The starting design was a 122-residue nanobody (VHH) against an oxidoreductase from a Gammaproteobacteria bacterium. All structures and binding effects here are computed predictions, presumably reasonable but never measured.

Target sequence: MSRIILDGAITESTWTTVEAGADHSAANVLVTIDDYAADPGLQGRKDAGVWVAADDDIDRLQAHVGSLELIALHFPAFTDGRALSHATTLRMRMGYTGELRAIGDVRRDQIEHMLRCGINAFELPEGADVDAALDGLKEFSHSYQTSTNTPEPLFRKRS

Starting design: QVQLQESGGGLVQAGGSLRLSCAASGNIANIVGMGWYRQAPGKEREFVAGIFRNGIEMYADSVKGRFTISRDNAKNTVYLQMNSLKPEDTAVYYCAVLKALFTKRIRMRFYWGQGTQVTVSS

In silico complex, binder last:
């Protein structure tokens, strides 16, 4: 059980990732793309989702984006552009509207970047100050809504 | 509610060019991406091009190299420059906006314009 940020709120999550070929009979399990594609029983469960490695072929999820409610994107490093590319592809090209969760090397100062790519759930590493991370995210959302134009250099690239 | 106004459609000869515009107004908070979809008669709506707030651009394979998406941040307007048009590009083109919603369980939501007709004659 972990505290995550989902849709701008702290939420307790019981979802667990399982490795390829592992037992996935438990509730609230995130499996590999291979295991999900190979098991129609998983595809019928609302308490089964997929976790995606940065080097996975995201196109394999095309047939399933309409039924999946949770896709987790693994960041092997917080700067990994492949995981961000998966996020934008799922959102705009594939039309995925479910939960898109960042897992792995998730840093609180990168959450704005991830959100701007369509990620809406953030599982920070053990020991992280999730409350401080949420406060930062709320300040970002509020500043954007009020249109206060005090751009940081990072924001010049954001459109 | 966000409101989307498309413009720039019309009739053009094959090989020609058009530029579509889509201005977003009203509730424009938390827009993370804007883009274009199209729907030909009897077919499903398909993705054409998108641009995220961070500048990432995406294109359908069928339009890569011919279409260019761009954004004017000051006007909250997205443009689609369509070059080397083919008869198979004939469709209604819909502006799309993806917003992050933090007030309810719905997390990402698409909003759609009314569409603009593009007709490419052979």
């Amino acid at each position: 059980m972990s505290r995550i940020i989902l849709d701008g709120a702290i939420t307790e999550s019981t979802w667990t990732t399982v490795e390829a070929g592992a037992d996935h009979s438990a509730a609230n399990v995130l499996v590999t793309i291979d295991d999900y594609a190979a098991d129609p029983g998983l595809q019928g469960r609302k308490d089964a989702g997929v976790w995606v490695a940065a080097d996975d072929d995201i196109d394999r999820l095309q047939a399933h984006v309409g039924s999946l409610e949770l896709i987790a994107l693994h960041f092997p490093a917080f700067t990994d552009g492949r995981a961000l590319s998966h996020a934008t592809t799922l959102r705009m090209r594939m039309g995925y509207t479910g939960e898109l969760r960042a897992i792995g090397d998730v840093r609180r100062d990168q959450i704005e970047h991830m959100l701007r790519c369509g990620i809406n759930a953030f599982e920070l590493p053990e020991g992280a100050d999730v409350d401080a991370a949420l406060d930062g995210l709320k300040e970002f959302s509020h500043s954007y809504q009020t249109s206060t134009n005090t751009p940081e250099p990072l924001f010049r690239k954001r459109s | 509610q966000v409101q989307l106004q498309e413009s720039g459609g019309g009739l053009v000869q094959a090989g020609g060019s058009l530029r579509l515009s889509c201005a977003a107004s009203g509730n424009i908070a938390n827009i993370v991406g804007m883009g274009w979809y199209r729907q030909a008669p009897g077919k499903e709506r398909e993705f054409v091009a998108g641009i995220f707030r961070n500048g990432i651009e995406m294109y359908a394979d069928s339009v890569k190299g011919r279409f260019t998406i761009s954004r004017d941040n000051a006007k909250n307007t997205v443009y689609l420059q369509m070059n080397s048009l083919k008869p198979e590009d004939t469709a209604v083109y819909y502006c799309a906006v993806l917003k992050a919603l933090f007030t309810k369980r719905i997390r990402m939501r698409f909003y759609w314009g009314q569409g603009t007709q593009v007709t490419v004659s052979s």

Numbering runs sequentially along each chain, not by an antibody scheme.

The binder sat against the target's helical residues T88, R91, M92 and R93. It met them with framework residues Y37 and F47, CDR2 residues F52, I56 and M58, and CDR3 residues L98, M108 and F110. Beyond this patch, binder R107 formed a salt bridge with target D7, while binder R53 lay near the like-charged target R116.

## Variant 1: M58->E + R107->T

Binder M58 rested against target T88, T89 and R93, and binder R107 against target L6, D7, E99 and N120. The model's output for the pair was impaired binding relative to the start. The variant could not be placed reliably, so the lost salt bridge and the new charge at 58 were both possible causes.

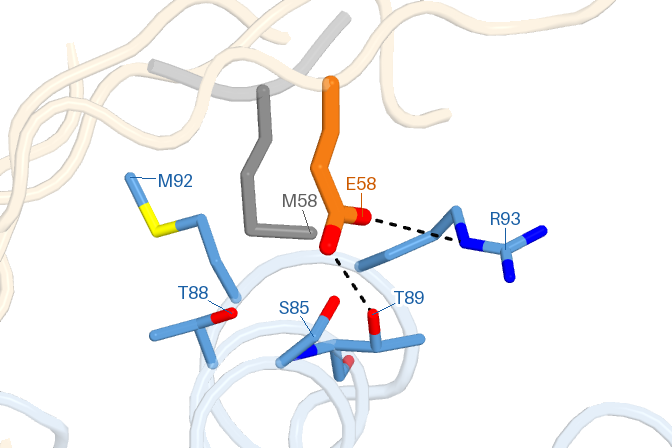
M58->E beside target T88, T89 and R93, with the old side chain gray, the new one orange and target residues blue. In every panel, a dashed line is a polar contact in that particular model; the text goes by what most predictions agree on, which may be fewer bonds.

## Variant 2: L98->R + R107->Y

Binder L98 leaned on target R91, and binder R107 paired with target D7. Should the binder carry both substitutions, its affinity was predicted to fall sharply. No dependable pose emerged. Repulsion from target R91 and loss of the salt bridge may each have contributed.

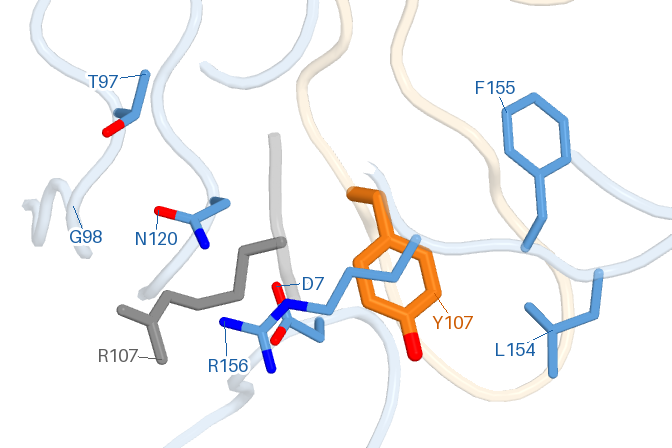
R107->Y beside target D7, T97 and N120.

## Variant 3: G50->D + F52->N

In CDR2, G50 grazed target M92, while the F52 ring lay against target T88, M92 and C117. With both substitutions present, predicted binding appeared greatly diminished. The pose was uncertain, but two polar side chains probably suited the greasy surface around target M92 poorly.

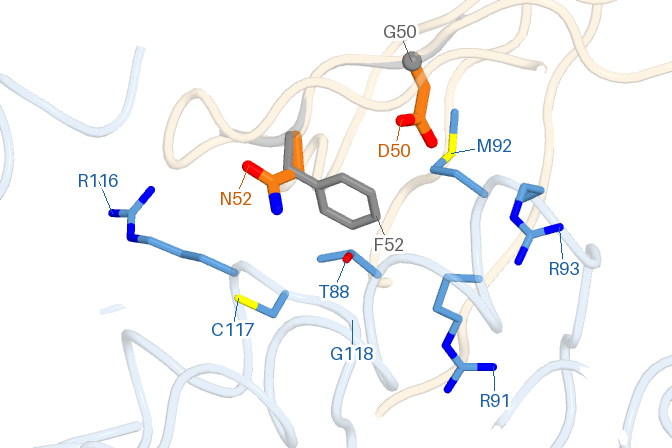
G50->D + F52->N, laid onto the earlier pose, near target T88, M92 and C117.

## Variant 4: V32->A + L101->I

V32 in CDR1 brushed target L115 and R116, and L101 in CDR3 only just reached target D7. The model returned impaired binding. It gave no reliable placement, and such faint original contacts did not explain the loss.

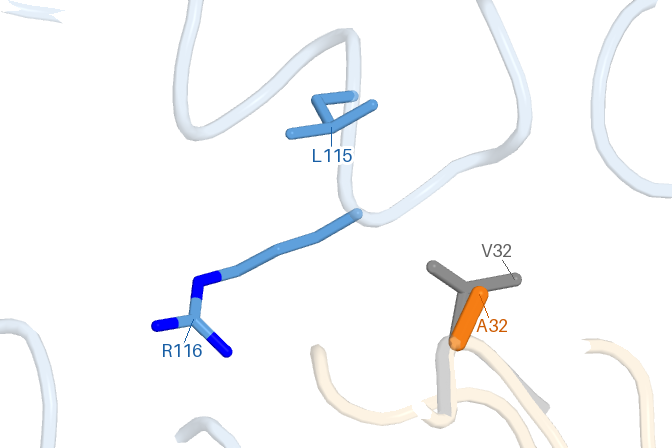
V32->A, laid onto the earlier pose, near target L115 and R116.

## Variant 5: F110->D

Binder F110 covered target M92, G95 and T97. With aspartate there, affinity was expected to drop steeply. No pose could be trusted, but a small charged group presumably could not replace the ring's broad nonpolar contact and would be costly to bury.

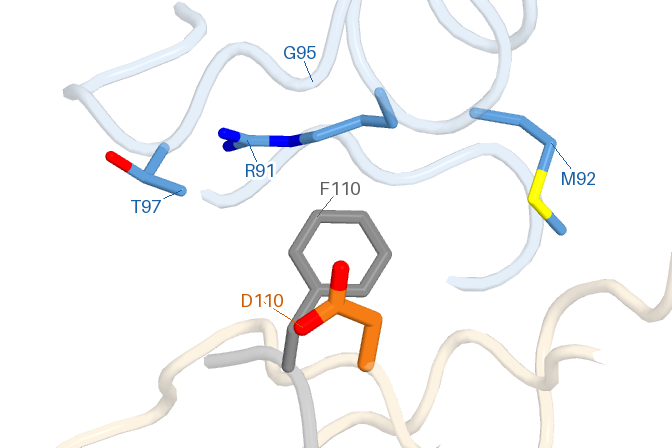
F110->D beside target M92, G95 and T97.

## Variant 6: M58->Q

Binder M58 lay across target T88, T89 and R93. In the presence of glutamine, modelled binding appeared essentially unaffected, and the start remained the running best. The pose shifted, with Q58 hydrogen-bonding to both target threonines and binder R105 pairing with target D7. The new bonds may only have repaid the cost of taking polar groups out of water.

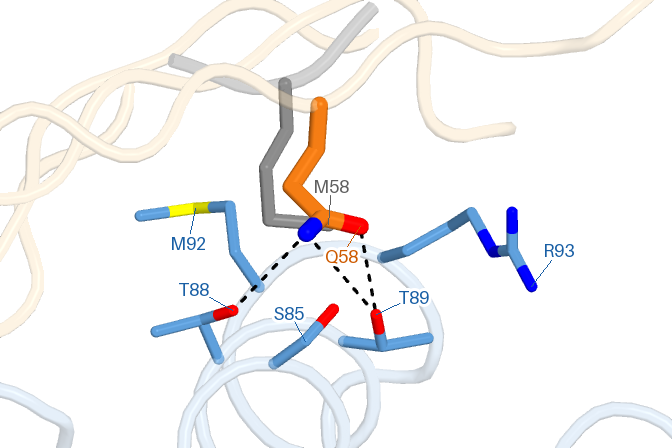
M58->Q beside target T88, T89 and R93.

## Variant 7: V32->I

Binder V32 made only glancing contact with target L115 and R116. The model reported improved binding, making this the running best. I32 settled against target R116, and binder F102 gained contact with target F140. The extra carbon probably filled space that valine had left open.

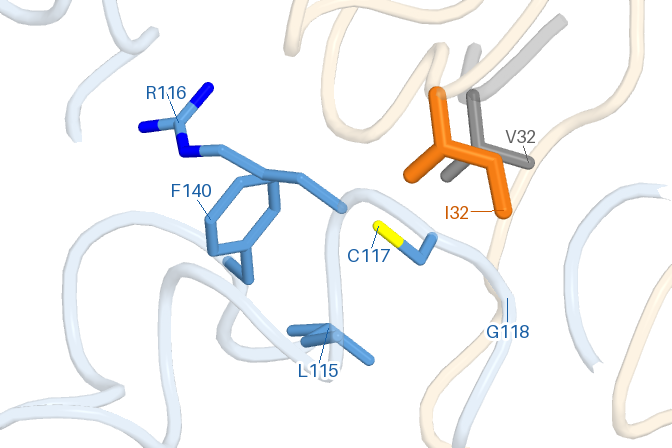
V32->I beside target L115, R116 and C117.

## Variant 8: F52->W

Binder F52 sat on target T88, M92 and C117. Should the binder carry tryptophan there, its affinity was predicted to fall below the running best. W52 kept those partners and added target R91, while binder I106 gained a backbone hydrogen bond to target D7. The contacts did not explain the loss, though the larger ring may have crowded the site.

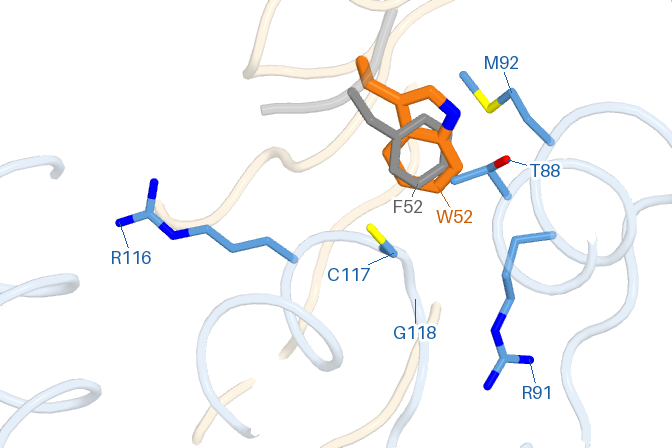
F52->W beside target T88, R91, M92 and C117.

## Variant 9: I31->M + M108->V

I31 in CDR1 had no stable target contact, while M108 in CDR3 touched target R91 and G118. With both present, predicted binding appeared enhanced, and the pair joined V32->I in the running best.

In a shifted pose, M31 still lacked a steady partner and V108 retained target R91. Binder I32 reached target G118, while binder F110 left target M92. A compact, branched valine may have let the loops seat better, but neither substitution was tested alone.

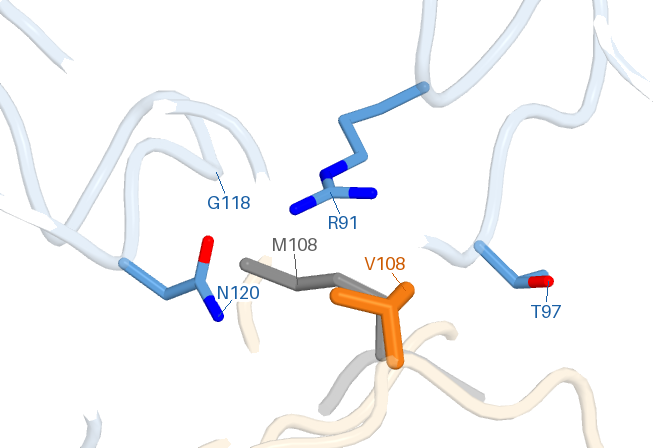
M108->V beside target R91, T97 and G118.

## Variant 10: G35->A + F102->D

G35 in CDR1 skimmed target M92, and F102 in CDR3 lay against target D7 and Y144. The computed result was impaired binding. A35 pressed on target M92, but D102 held no lasting contact. Losing the ring, repelling target D7 or crowding target M92 could each have been responsible.

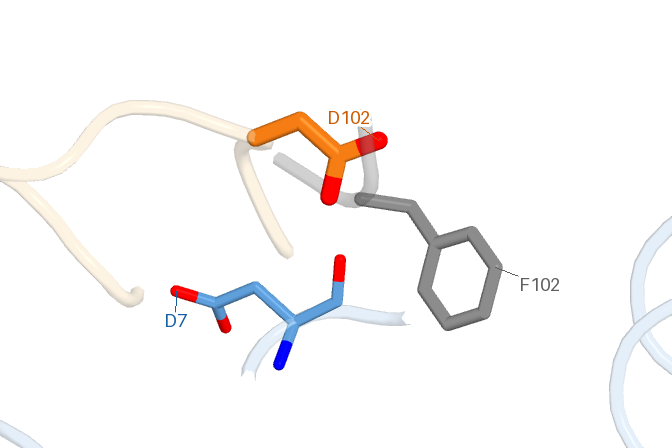
F102->D near target D7, with the old binder laid onto the new pose.

## Variant 11: R107->P

In the running best, binder R107 now merely brushed target T97. With proline there, affinity was expected to fall. The pose moved, and P107 met target G98 and N120. Proline restricts the backbone and lacks an amide hydrogen, which may have disfavored the loop's preferred shape.

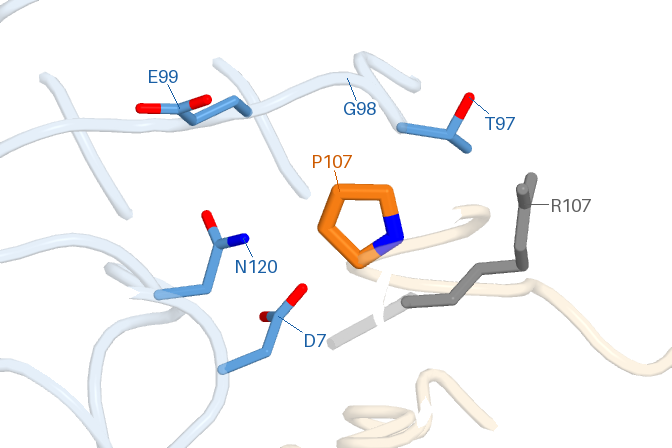
R107->P beside target T97, G98 and N120.

## Variant 12: R53->L

R53 in CDR2 lay close to the positive charge of target R116. In the presence of leucine, modelled binding appeared diminished. L53 hardly reached target R116, the pose shifted, and binder I32 lost target G118. Despite the apparent repulsion, the long, polar arginine seemed to help position the binder.

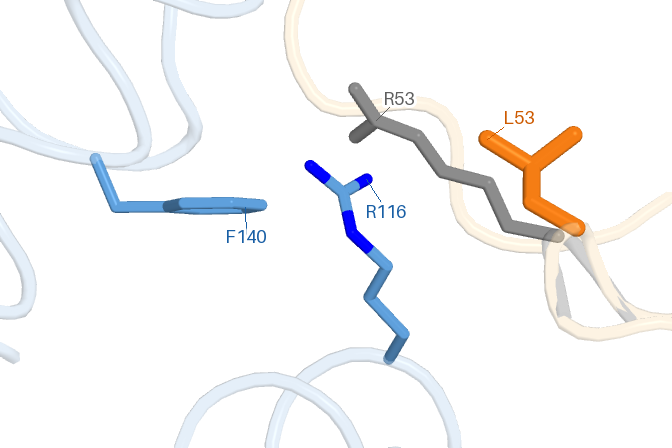
R53->L beside target R116 and F140.

## Variant 13: L101->S

Binder L101 had only marginal contact with target Y144. The model indicated improved binding, and the substitution was carried forward. S101 had no regular partner, but binder R53 gained a salt bridge with target E139, while binder N30 left target Y144. The benefit was probably indirect, with a small polar residue letting the loops settle differently.

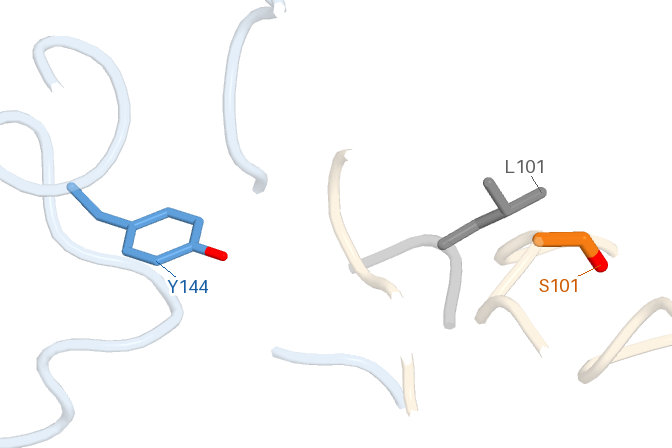
L101->S near target Y144.

## Variant 14: F52->Q + F102->N

Binder F52 contacted target T88, R91, M92 and C117, and binder F102 touched target D7. Should both rings become amides, affinity was predicted to fall. The binder adopted a different pose, with N102 against target Q145. Q52 hydrogen-bonded to target T88 but lost the ring's other partners, suggesting that a polar bond was a poor trade for broad packing.

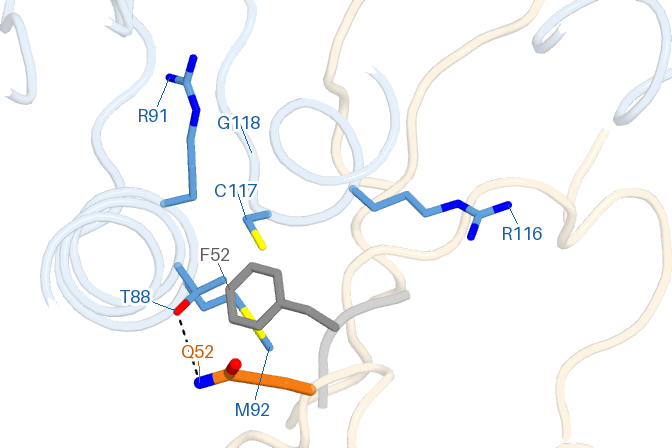
F52->Q beside target T88, R91, M92 and C117.

## Variant 15: R107->P

By now, binder R107 lay along target L6, G98 and E99, with a salt bridge to target D7 and a backbone hydrogen bond to target T97. With proline in this setting, predicted binding appeared greatly diminished.

P107 touched target T97, G98 and N120 but made neither bond. The pose shifted, and binder R53 lost target E139. The substitution probably cost more than in variant 11 because arginine now had more to lose.

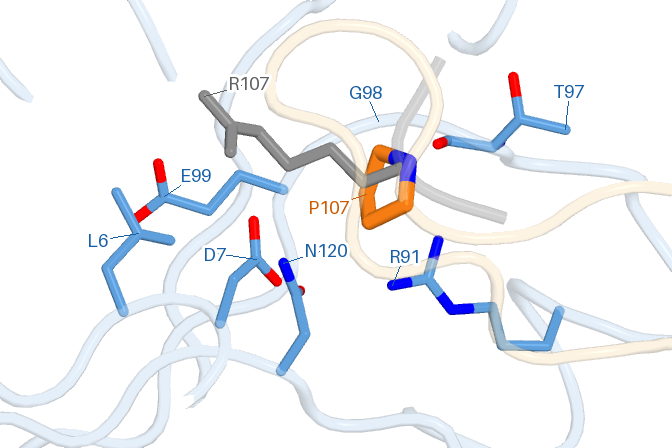
R107->P beside target L6, D7, T97 and E99.

## Variant 16: L98->T + F102->L

Binder L98 rested on target R91, and binder F102 on target D7. The model's output was severely impaired binding. In a shifted pose, T98 met target M92, and L102 met target L115 and S141. Binder F47 lost target M92, and binder F52 lost target R91 and C117, so the CDR3 changes may have unseated the central aromatic contacts.

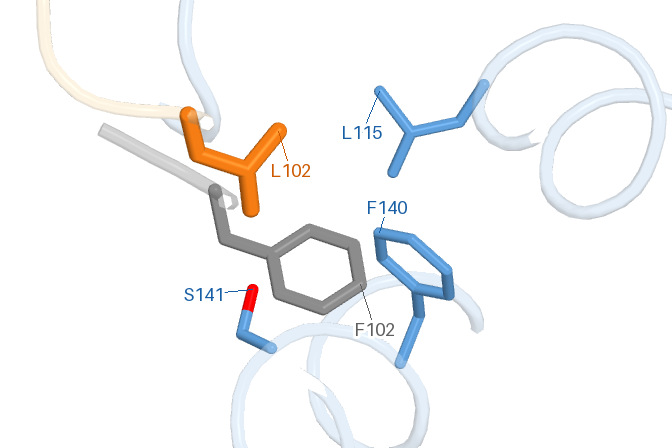
F102->L near target L115, F140 and S141, with the old binder laid onto the new pose.

## Variant 17: M58->L + T103->G

Binder M58 touched target T88 and T89, while T103 in CDR3 had no consistent partner. With both substitutions, affinity was expected to rise, and this became the running best. L58 kept target T88, G103 grazed target D7, and binder L98 gained target M92. Leucine's lower flexibility or glycine's backbone freedom could have helped, but their effects were not separated.

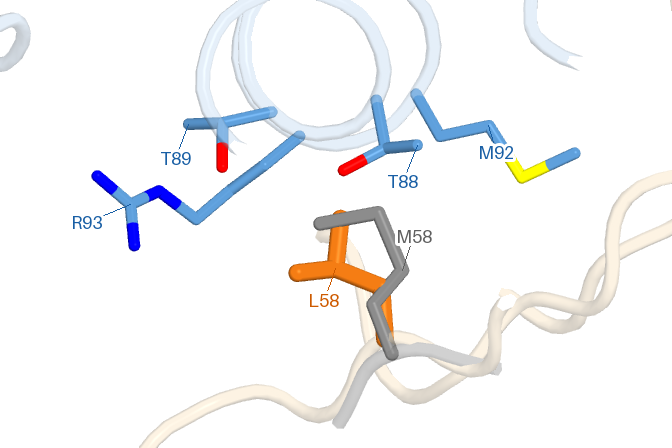
M58->L beside target T88, T89 and M92.

## Variant 18: R107->T

Binder R107 still lay along target L6, G98 and E99, bonded to target D7 and T97. In the presence of threonine, modelled binding appeared much weaker. T107 made only faint contact with target T97 and N120. A short, neutral side chain presumably lacked both the reach and the charge for this site.

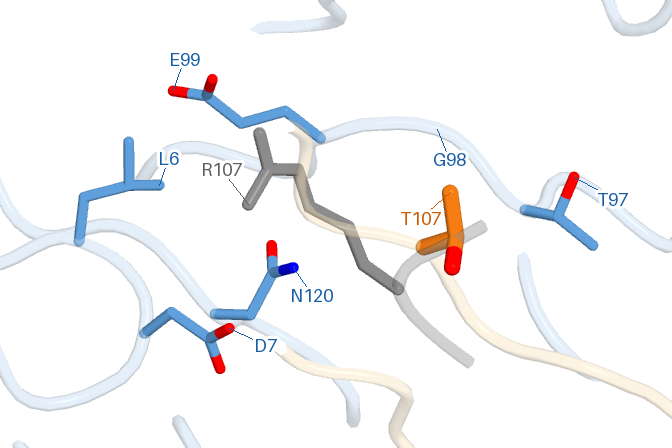
R107->T beside target D7, T97, E99 and N120.

## The final design

Variant 17 was the best overall, predicted to bind far better than the start, with a confidently modelled interface. It carried I31->M + V32->I + M58->L + L101->S + T103->G + M108->V.

Final sequence: QVQLQESGGGLVQAGGSLRLSCAASGNIANMIGMGWYRQAPGKEREFVAGIFRNGIELYADSVKGRFTISRDNAKNTVYLQMNSLKPEDTAVYYCAVLKASFGKRIRVRFYWGQGTQVTVSS

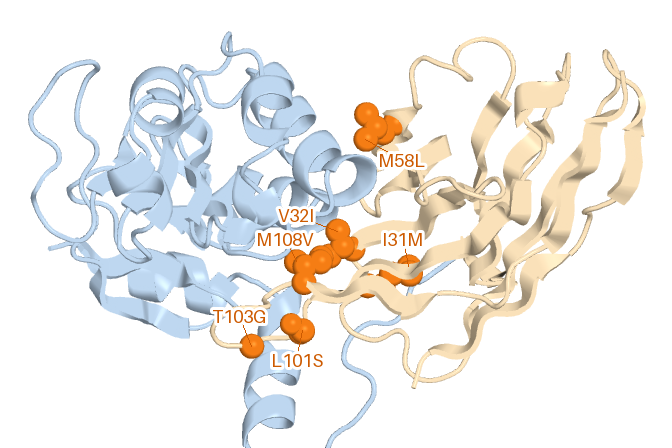
The final complex, with the target pale blue, the binder pale orange and side chains that differ from the start as orange spheres.

## What this target wants

The predictions favored a nonpolar, aromatic cover over the target helix around M92, supplied by binder Y37, F47, F52, I56, L58 and L98, with F110 alongside on target G95 and T97. Phenylalanine beat tryptophan at binder position 52, and every variant with a polar or charged residue at 52, 98 or 110 fared worse, though most carried a second substitution. Position 58 was more tolerant, accepting glutamine.

Around that core, the predictions favored two binder arginines. R107 paired with target D7 and, like binder V108, bonded to the backbone of target T97. R53 paired with target E139, while neighboring binder N54 hydrogen-bonded to the backbone of target H113 and R116.

Predicted gains came from modest changes to the binder: isoleucine at 32, serine at 101, and the pairs I31->M + M108->V and M58->L + T103->G. The predictions argued against proline or threonine at 107, leucine at 53 and, less certainly because it was never changed alone, replacing F102.